# A nanobody against a bacterial winged helix-turn-helix regulator

The starting design was a 120-residue nanobody (VHH), modelled against a bacterial winged helix-turn-helix transcriptional regulator.

Target sequence: MKETLNTLRVLAEENRLRIFMALHEQELCVCQIVALLGLAASTTSKHLALMYQAGILDQRKEGRWAHYRVSREWLGDNARLATWLSGELAGSPRMQSDRGRLAKIFAMPPEKLCQPLEKCAPDKPVSRNRGRQR

Starting binder sequence: EVQLVESGGGLVQPGGSLTLSCAASGSYMGILLNAWYRQAPGKKRELVAGILGSGYLVYMDSVKGRFTISRDNAKNSVYLQMNSLRAEDTAVYYCAALAYGRRRRQMLYWGQGTLVTVSS

In silico complex, binder last:
């Protein structure tokens, strides 16, 4: 009950749904996510931190860049919810626009895209809610 | 390292068709994007069509309904079928791939380009 409620609360926000849908399909670095959303880097980082703390996202460091993906463990535990969300949102105008934006973002060398945001990578771990923890 | 080699460019009359091919070689851990770009003289390189790693297709507005991008994973190849060609489609066409290379770093690879000329 508690983990499910927390998941729903975290996903009940338009930009976090956009992040979820983008990361459901692939791993992205923070600067690609910032470029996708078109929000300030600090705002995007707050969304990512909330989703990471809830256990929805996993983080991977590669050099100085943070990468995010939807957690495989969370997907296993929430497969029906994830399938329902992706089905409901896949045809929406927002998702079509975001996929087009991703294609353009992917055309930019990641080092060139990330250069202004090198200081925005998460620099410390946050607690994670992984279901049966406590 | 990934190498991309384009082929299929050439001279074609307006209304004609061409198929561009892009063969990939080398090793990588996963594809984020396969795409075709074009650059006309004096203009910026622009995305023509792309396939995201998920299989989702994107096209620039001016080519929708005329161009079709596809991928054959068995041949490690990406194709651009160009129909109803117009003079404004004249450009050097580049194959591109964003993929995970060594150390799981995202790497953007480009081919050398193939010229498409649409002229009477």
């Amino acid at each position: 009950m508690k983990e499910t409620l927390n998941t729903l609360r975290v996903l009940a926000e338009e930009n976090r749904l956009r992040i979820f849908m983008a990361l459901h399909e692939q791993e992205l670095c923070v600067c690609q996510i910032v470029a996708l959303l078109g929000l300030a880097a600090s705002t995007t980082s707050k969304h990512l931190a909330l989703m990471y703390q809830a256990g929805i996202l996993d983080q991977r460091k590669e050099g100085r860049w943070a990468h995010y993906r939807v957690s495989r463990e969370w997907l296993g535990d929430n497969a029906r919810l994830a399938t329902w969300l992706s089905g409901e949102l896949a045809g929406s105008p927002r998702m079509q626009s975001d996929r087009g934006r991703l294609a353009k973002i992917f055309a930019m060398p990641p080092e060139k895209l990330c250069q202004p945001l090198e200081k925005c990578a998460p620099d410390k771990p946050v607690s994670r809610n992984r279901g049966r923890q406590r | 390292e990934v190498q991309l080699v384009e082929s299929g460019g050439g001279l074609v009359q307006p209304g004609g068709s061409l198929t561009l091919s892009c063969a990939a070689s080398g090793s990588y851990m996963g594809i984020l994007l396969n795409a075709w770009y074009r650059q006309a003289p004096g203009k910026k390189r622009e995305l023509v069509a792309g396939i995201l790693g998920s299989g989702y297709l994107v096209y620039m507005d001016s080519v929708k309904g005329r161009f079709t991008i596809s991928r054959d994973n068995a041949k490690n190849s990406v194709y651009l079928q160009m129909n109803s060609l117009r003079a404004e489609d004249t450009a050097v066409y580049y194959c591109a791939a964003l993929a995970y290379g060594r150390r799981r770093r995202q790497m953007l690879y480009w081919g050398q380009g193939t010229l498409v000329t649409v002229s009477s």

Residues are numbered sequentially along each chain, without an antibody numbering scheme. Every structure here was computed, and every verdict on binding was a prediction drawn from the modelled interface, not a measurement.

Much of the binder rested on the target helix bearing R99, A103, F106 and A107. The binder's L32 and L33 (CDR1), L52 (CDR2) and L98 (CDR3) gathered around target F106, while framework residue Y37 lay against target A107. CDR3 also reached a more polar surface, formed by target E27, Q32, R60 and E62.

Each mutant was compared with its parent, the best design up to that point.

## The charged edges of the interface

The first change was R105H in CDR3, where the arginine lay against E62 on a target strand and formed a salt bridge with it. Set against the parent, the mutant was about equal in predicted binding. The histidine still touched target E62 and made a hydrogen bond to it, which suggested that one polar contact could stand in for another. The parent, with R105, was kept.

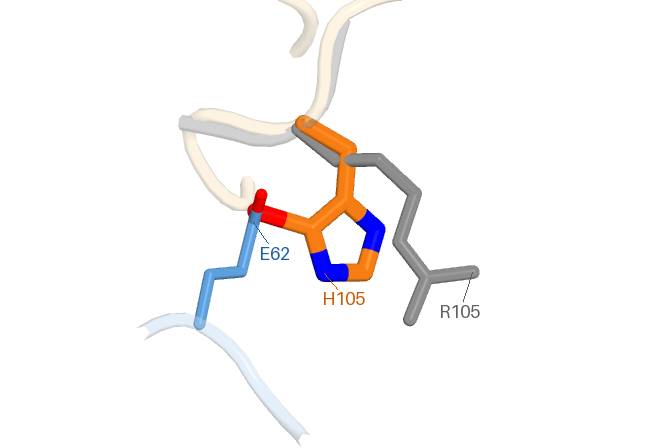
R105H beside target E62, with the old side chain in gray, the new one in orange and target residues in blue. Only one of the repeated predictions is pictured each time, with dashes for its possible hydrogen bonds; the discussion ignores those that don't recur across predictions.

The next mutant combined S54D and Y56F in CDR2 with M107R in CDR3. Binder S54 had touched target E25, Y56 had leaned on target R99, and M107 had no steady partner. Here the changes raised predicted binding, and the mutant became the parent.

The new D54 formed a salt bridge with target R99, F56 lay against target Q96 and R99, and R107 made no lasting contact. Elsewhere, binder L33 reached target A107, binder Y37 hydrogen-bonded to that alanine's backbone, and binder Y100 settled against target E27. An acid and an aromatic ring can share an arginine well, one meeting its charge and the other covering its flank. That was a plausible source of the gain, although no single change could be given the credit.

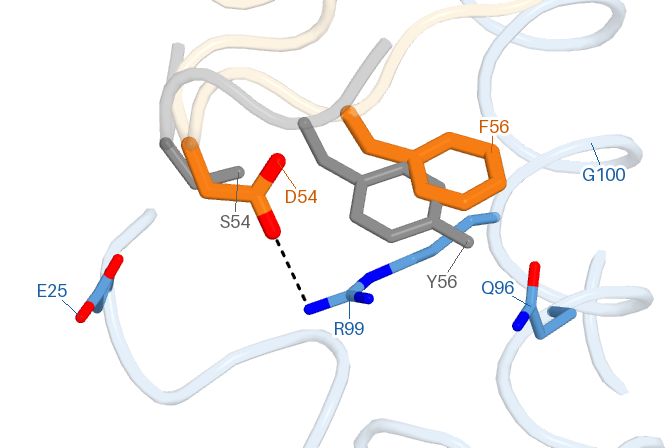
Y56F and S54D with target E25, Q96, R99 and G100.

## CDR1 and the flank of CDR2

L32D put an acid in CDR1, in place of a leucine that touched target Q26 and F106. With this change, predicted binding got far worse, and the model could not place the binder with confidence. The likely reason was that a short, charged side chain covers a phenyl ring poorly and is costly to remove from water.

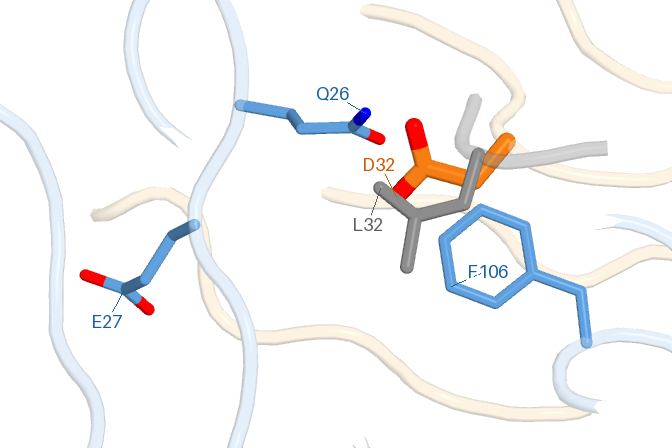
L32D with target Q26, E27 and F106.

L57T altered a CDR2 residue that had no steady contact with the target. The result was a gain in predicted affinity, and the change was carried forward. The threonine had no steady partner either, so the contacts did not explain the improvement.

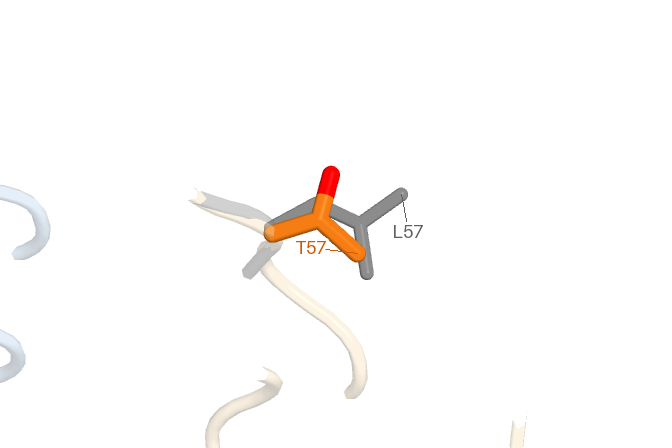
L57T, with the old binder laid onto the new pose and no target residue near enough to draw.

## Across CDR3

L98N, A99V and R104E came together. In the parent, L98 rested on target F106 and P110, and A99 had no regular contact. Binder R104 formed a salt bridge with target E27 and, despite their like charges, lay along target R60 and made a backbone hydrogen bond to it. The model indicated that these changes weakened the interface, and the mutant was set aside.

The pose shifted. Binder N98 touched target F106 and hydrogen-bonded to its backbone, while V99 found no partner. Binder E104 formed salt bridges with target R69 and R72 but sat close to the acidic target E27. Repulsion there may have outweighed the new contacts, though this mutant alone could not separate the three effects.

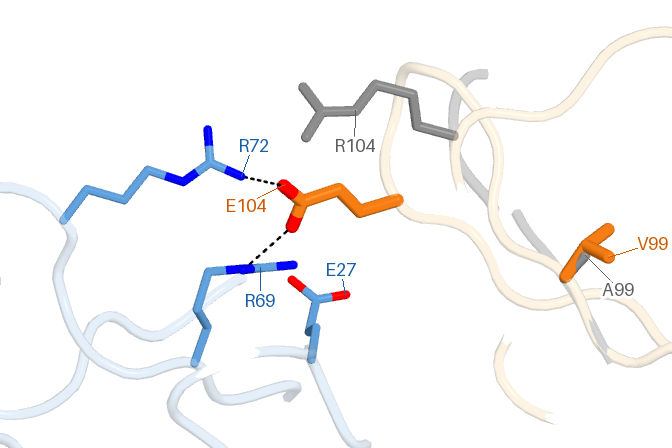
R104E and A99V with target E27, R69 and R72, the old binder laid onto the new pose.

## Around target R99

D54H replaced the CDR2 aspartate that paired with target R99. When this change was applied, predicted binding went down sharply, and no reliable pose emerged. Histidine is mostly neutral and probably could not sustain the salt bridge. Since the starting design had docked with a neutral serine here, the bulk of the ring may also have mattered.

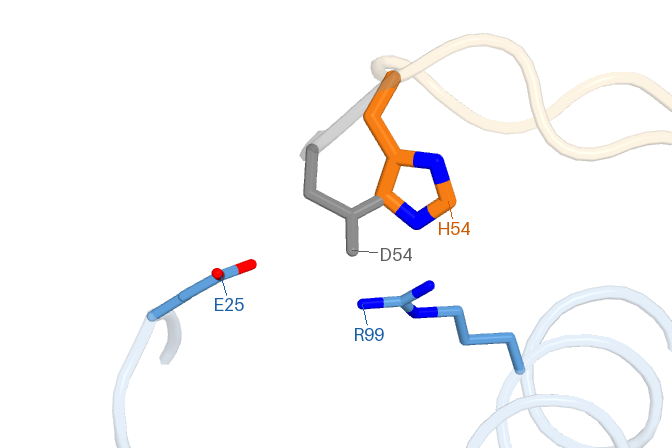
D54H with target E25 and R99.

F56E exchanged the binder ring lying on target R99 for an acid. Compared with the parent, the mutant proved far inferior in predicted binding, and its placement was uncertain. Although glutamate might seem a natural partner for arginine, binder D54 already filled that role. A second acid probably crowded it with negative charge and removed the flat surface that both tyrosine and phenylalanine had supplied.

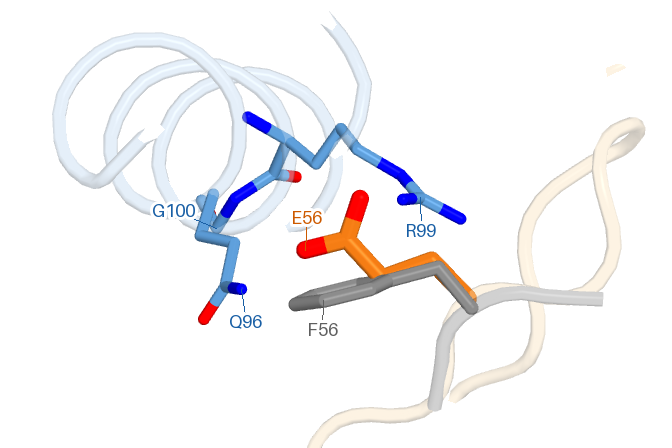
F56E laid onto the parent's pose, with target Q96, R99 and G100.

Another mutant joined D54R to the CDR3 changes L98I and Y109G. Binder D54 had paired with target R99, L98 had touched target F106 and P110, and Y109 had no steady contact. These changes lowered predicted binding greatly.

The binder adopted a different pose, with its R54 near the like charge of target R9 and its I98 on target R80 and W84. Reversing the charge opposite target R99 may have disfavored the original site, but the other two changes could have contributed.

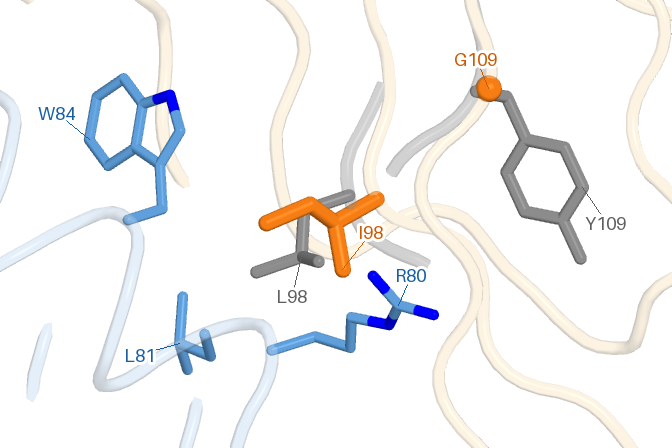
L98I and Y109G with target R80, L81 and W84, the old binder laid onto the new pose.

## CDR3 near target Q32, F106 and P110

R102Y, R103K and Q106K were made together in CDR3. Binder R102 had no stable partner, R103 only grazed target R60 and E62, and Q106 hydrogen-bonded to target Q32. For this mutant, predicted binding got much worse, and there was no trustworthy pose to inspect. Loss of the glutamine's hydrogen bond was one possible cause, but the lysine at 106 was not tested alone.

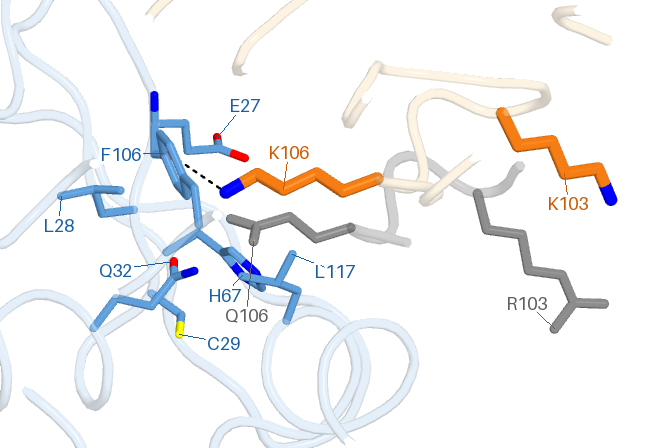
Q106K and R103K with nearby target residues, including E27, Q32, H67 and F106.

L98N was then made by itself, replacing the binder leucine that lay on target F106 and P110. It brought a gain in predicted affinity, and the mutant became the parent. The asparagine stayed against target F106 and added a hydrogen bond to its backbone, while binder Y100 gained one to target H67.

Backbone groups near a helix end often lack partners, which may be why an amide suited this spot. The result also implied that the earlier loss with L98N, A99V and R104E arose from adding one or both of the latter changes.

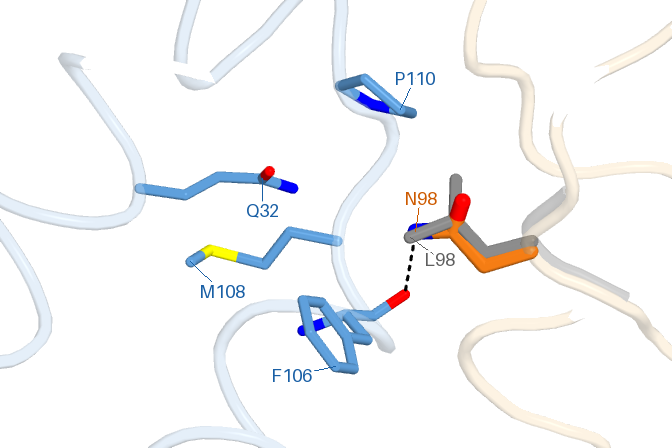
L98N with target Q32, F106, M108 and P110.

L108V shortened the CDR3 side chain that rested on P109 in a target loop. According to the model, this weakened the interface severely. The valine still touched target P109, but the pose shifted and binder Y100 lost its hydrogen bond to target H67. Valine branches closer to the backbone and has less reach, so the binder may have kept the proline contact at the expense of its overall fit.

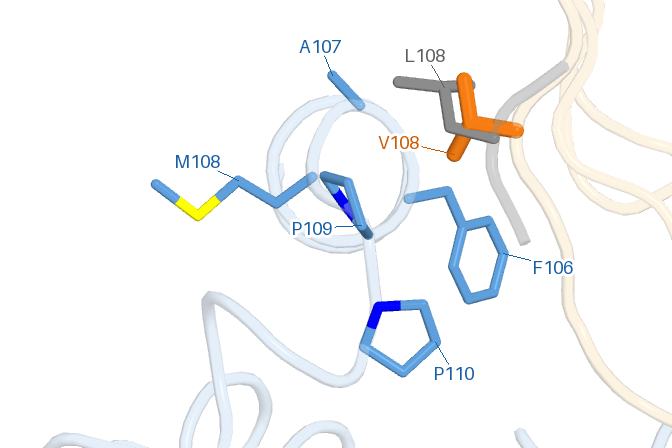
L108V with target F106, A107, M108, P109 and P110.

R107Y changed the neighboring binder residue, which only brushed target P110. With tyrosine in place, predicted binding stayed essentially flat, and the parent was retained. The new ring had no steady contact. Binder R103 gained a backbone hydrogen bond to target R60, and the bond from binder Y100 to target H67 disappeared again. Losing that bond therefore seemed insufficient by itself to explain a large drop.

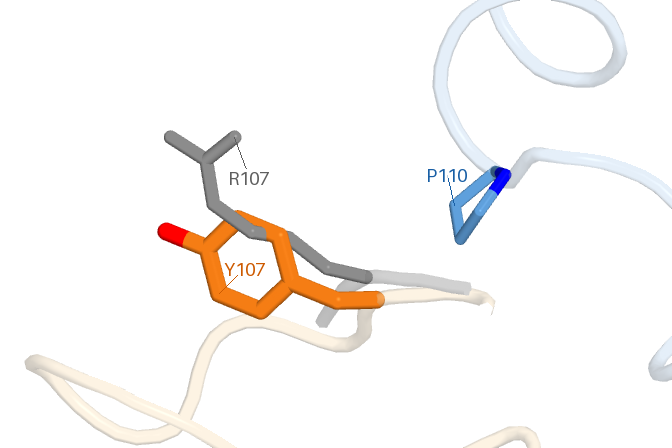
R107Y beside target P110.

## The polar contacts and the hydrophobic patch

D54L put a hydrophobic side chain in place of the binder's salt-bridge partner for target R99. Set beside the parent, this mutant was far inferior in predicted binding. The leucine lay against target E25, and both the salt bridge and the hydrogen bond to target H67 were gone. Together with the histidine and arginine mutants, this suggested that position 54 was best served by a small acid.

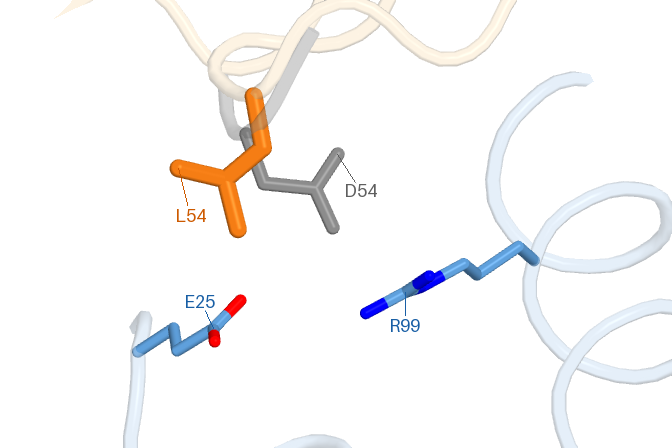
D54L with target E25 and R99.

Q106D replaced the CDR3 glutamine that hydrogen-bonded to target Q32 and lay on target P110. Here the change lowered predicted binding steeply. The aspartate kept both contacts, but binder R104 lost its salt bridge with target E27 and moved its backbone hydrogen bond from target R60 to E62. The bond to target H67 was lost as well. The shorter, charged side chain probably rearranged the loop, so that the cost appeared at its neighbors.

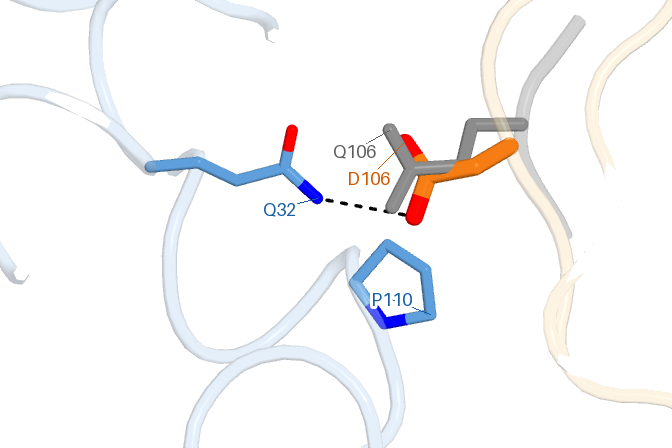
Q106D with target Q32 and P110.

L33V in CDR1 was combined with R104Q and R107V in CDR3. Binder L33 had covered target F106 and A107, R104 had engaged target E27 and R60, and R107 had just reached target P110. With these changes, predicted binding got far worse.

Binder V33 touched target A103 and F106, Q104 only skimmed target E27 and R60, and V107 had no steady partner. Binder L47 picked up target K104, but binder L32 left target Q26 and binder Q106 left target P110. The lost arginine contacts at 104 and the smaller side chain at 33 were both plausible causes, and neither was isolated.

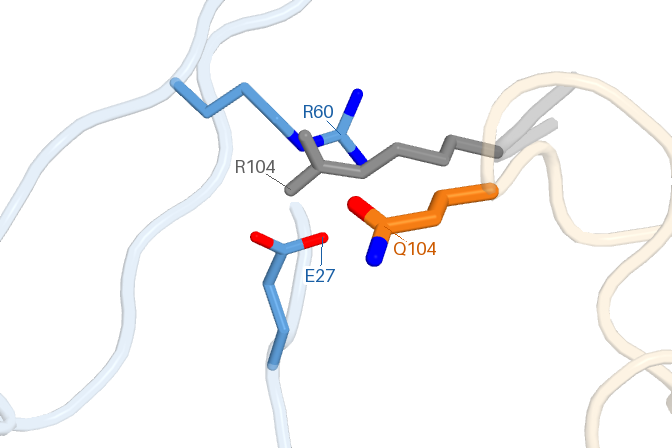
R104Q with target E27 and R60.

## The interface as a whole

The best design carried S54D, Y56F, L57T, L98N and M107R. Its predicted binding was far better than that of the start, and its interface was modelled with confidence.

Final binder sequence: EVQLVESGGGLVQPGGSLTLSCAASGSYMGILLNAWYRQAPGKKRELVAGILGDGFTVYMDSVKGRFTISRDNAKNSVYLQMNSLRAEDTAVYYCAANAYGRRRRQRLYWGQGTLVTVSS

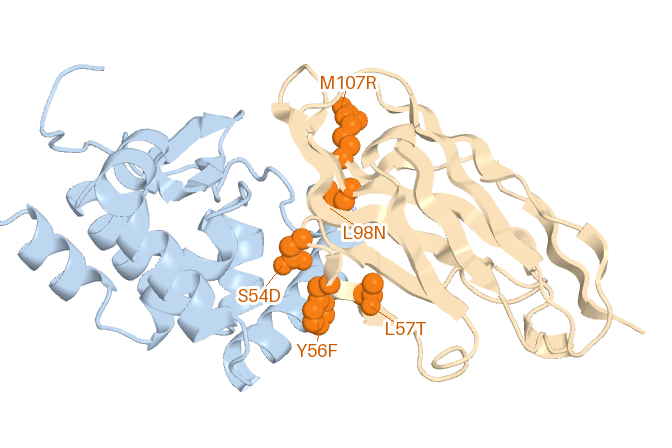
The whole final complex, with the target in pale blue, the binder in pale orange and the side chains that differ from the start as orange spheres.

The predictions favored hydrophobic cover for target F106 and its helix, supplied by binder L32, L33 and L52, with a full-length leucine at binder position 108 on target P109. Beside this patch, binder N98 and Y37 provided polar groups for the target backbone. At target R99, the preferred pairing was a small acid at binder position 54 and an aromatic ring at 56. Threonine was favored over leucine at binder position 57, for reasons the contacts did not show.

On the polar surface, the favored designs kept binder Y100 and R104 against target E27, and a neutral glutamine at binder position 106 against target Q32. Binder positions 105 and 107 were more forgiving, accepting histidine and tyrosine respectively. The predictions argued against acids at binder positions 32, 56 and 106, against bulky or positive residues at 54, and against valine at 108. They also cautioned against replacing binder R104, although that evidence came only from mutants with several changes.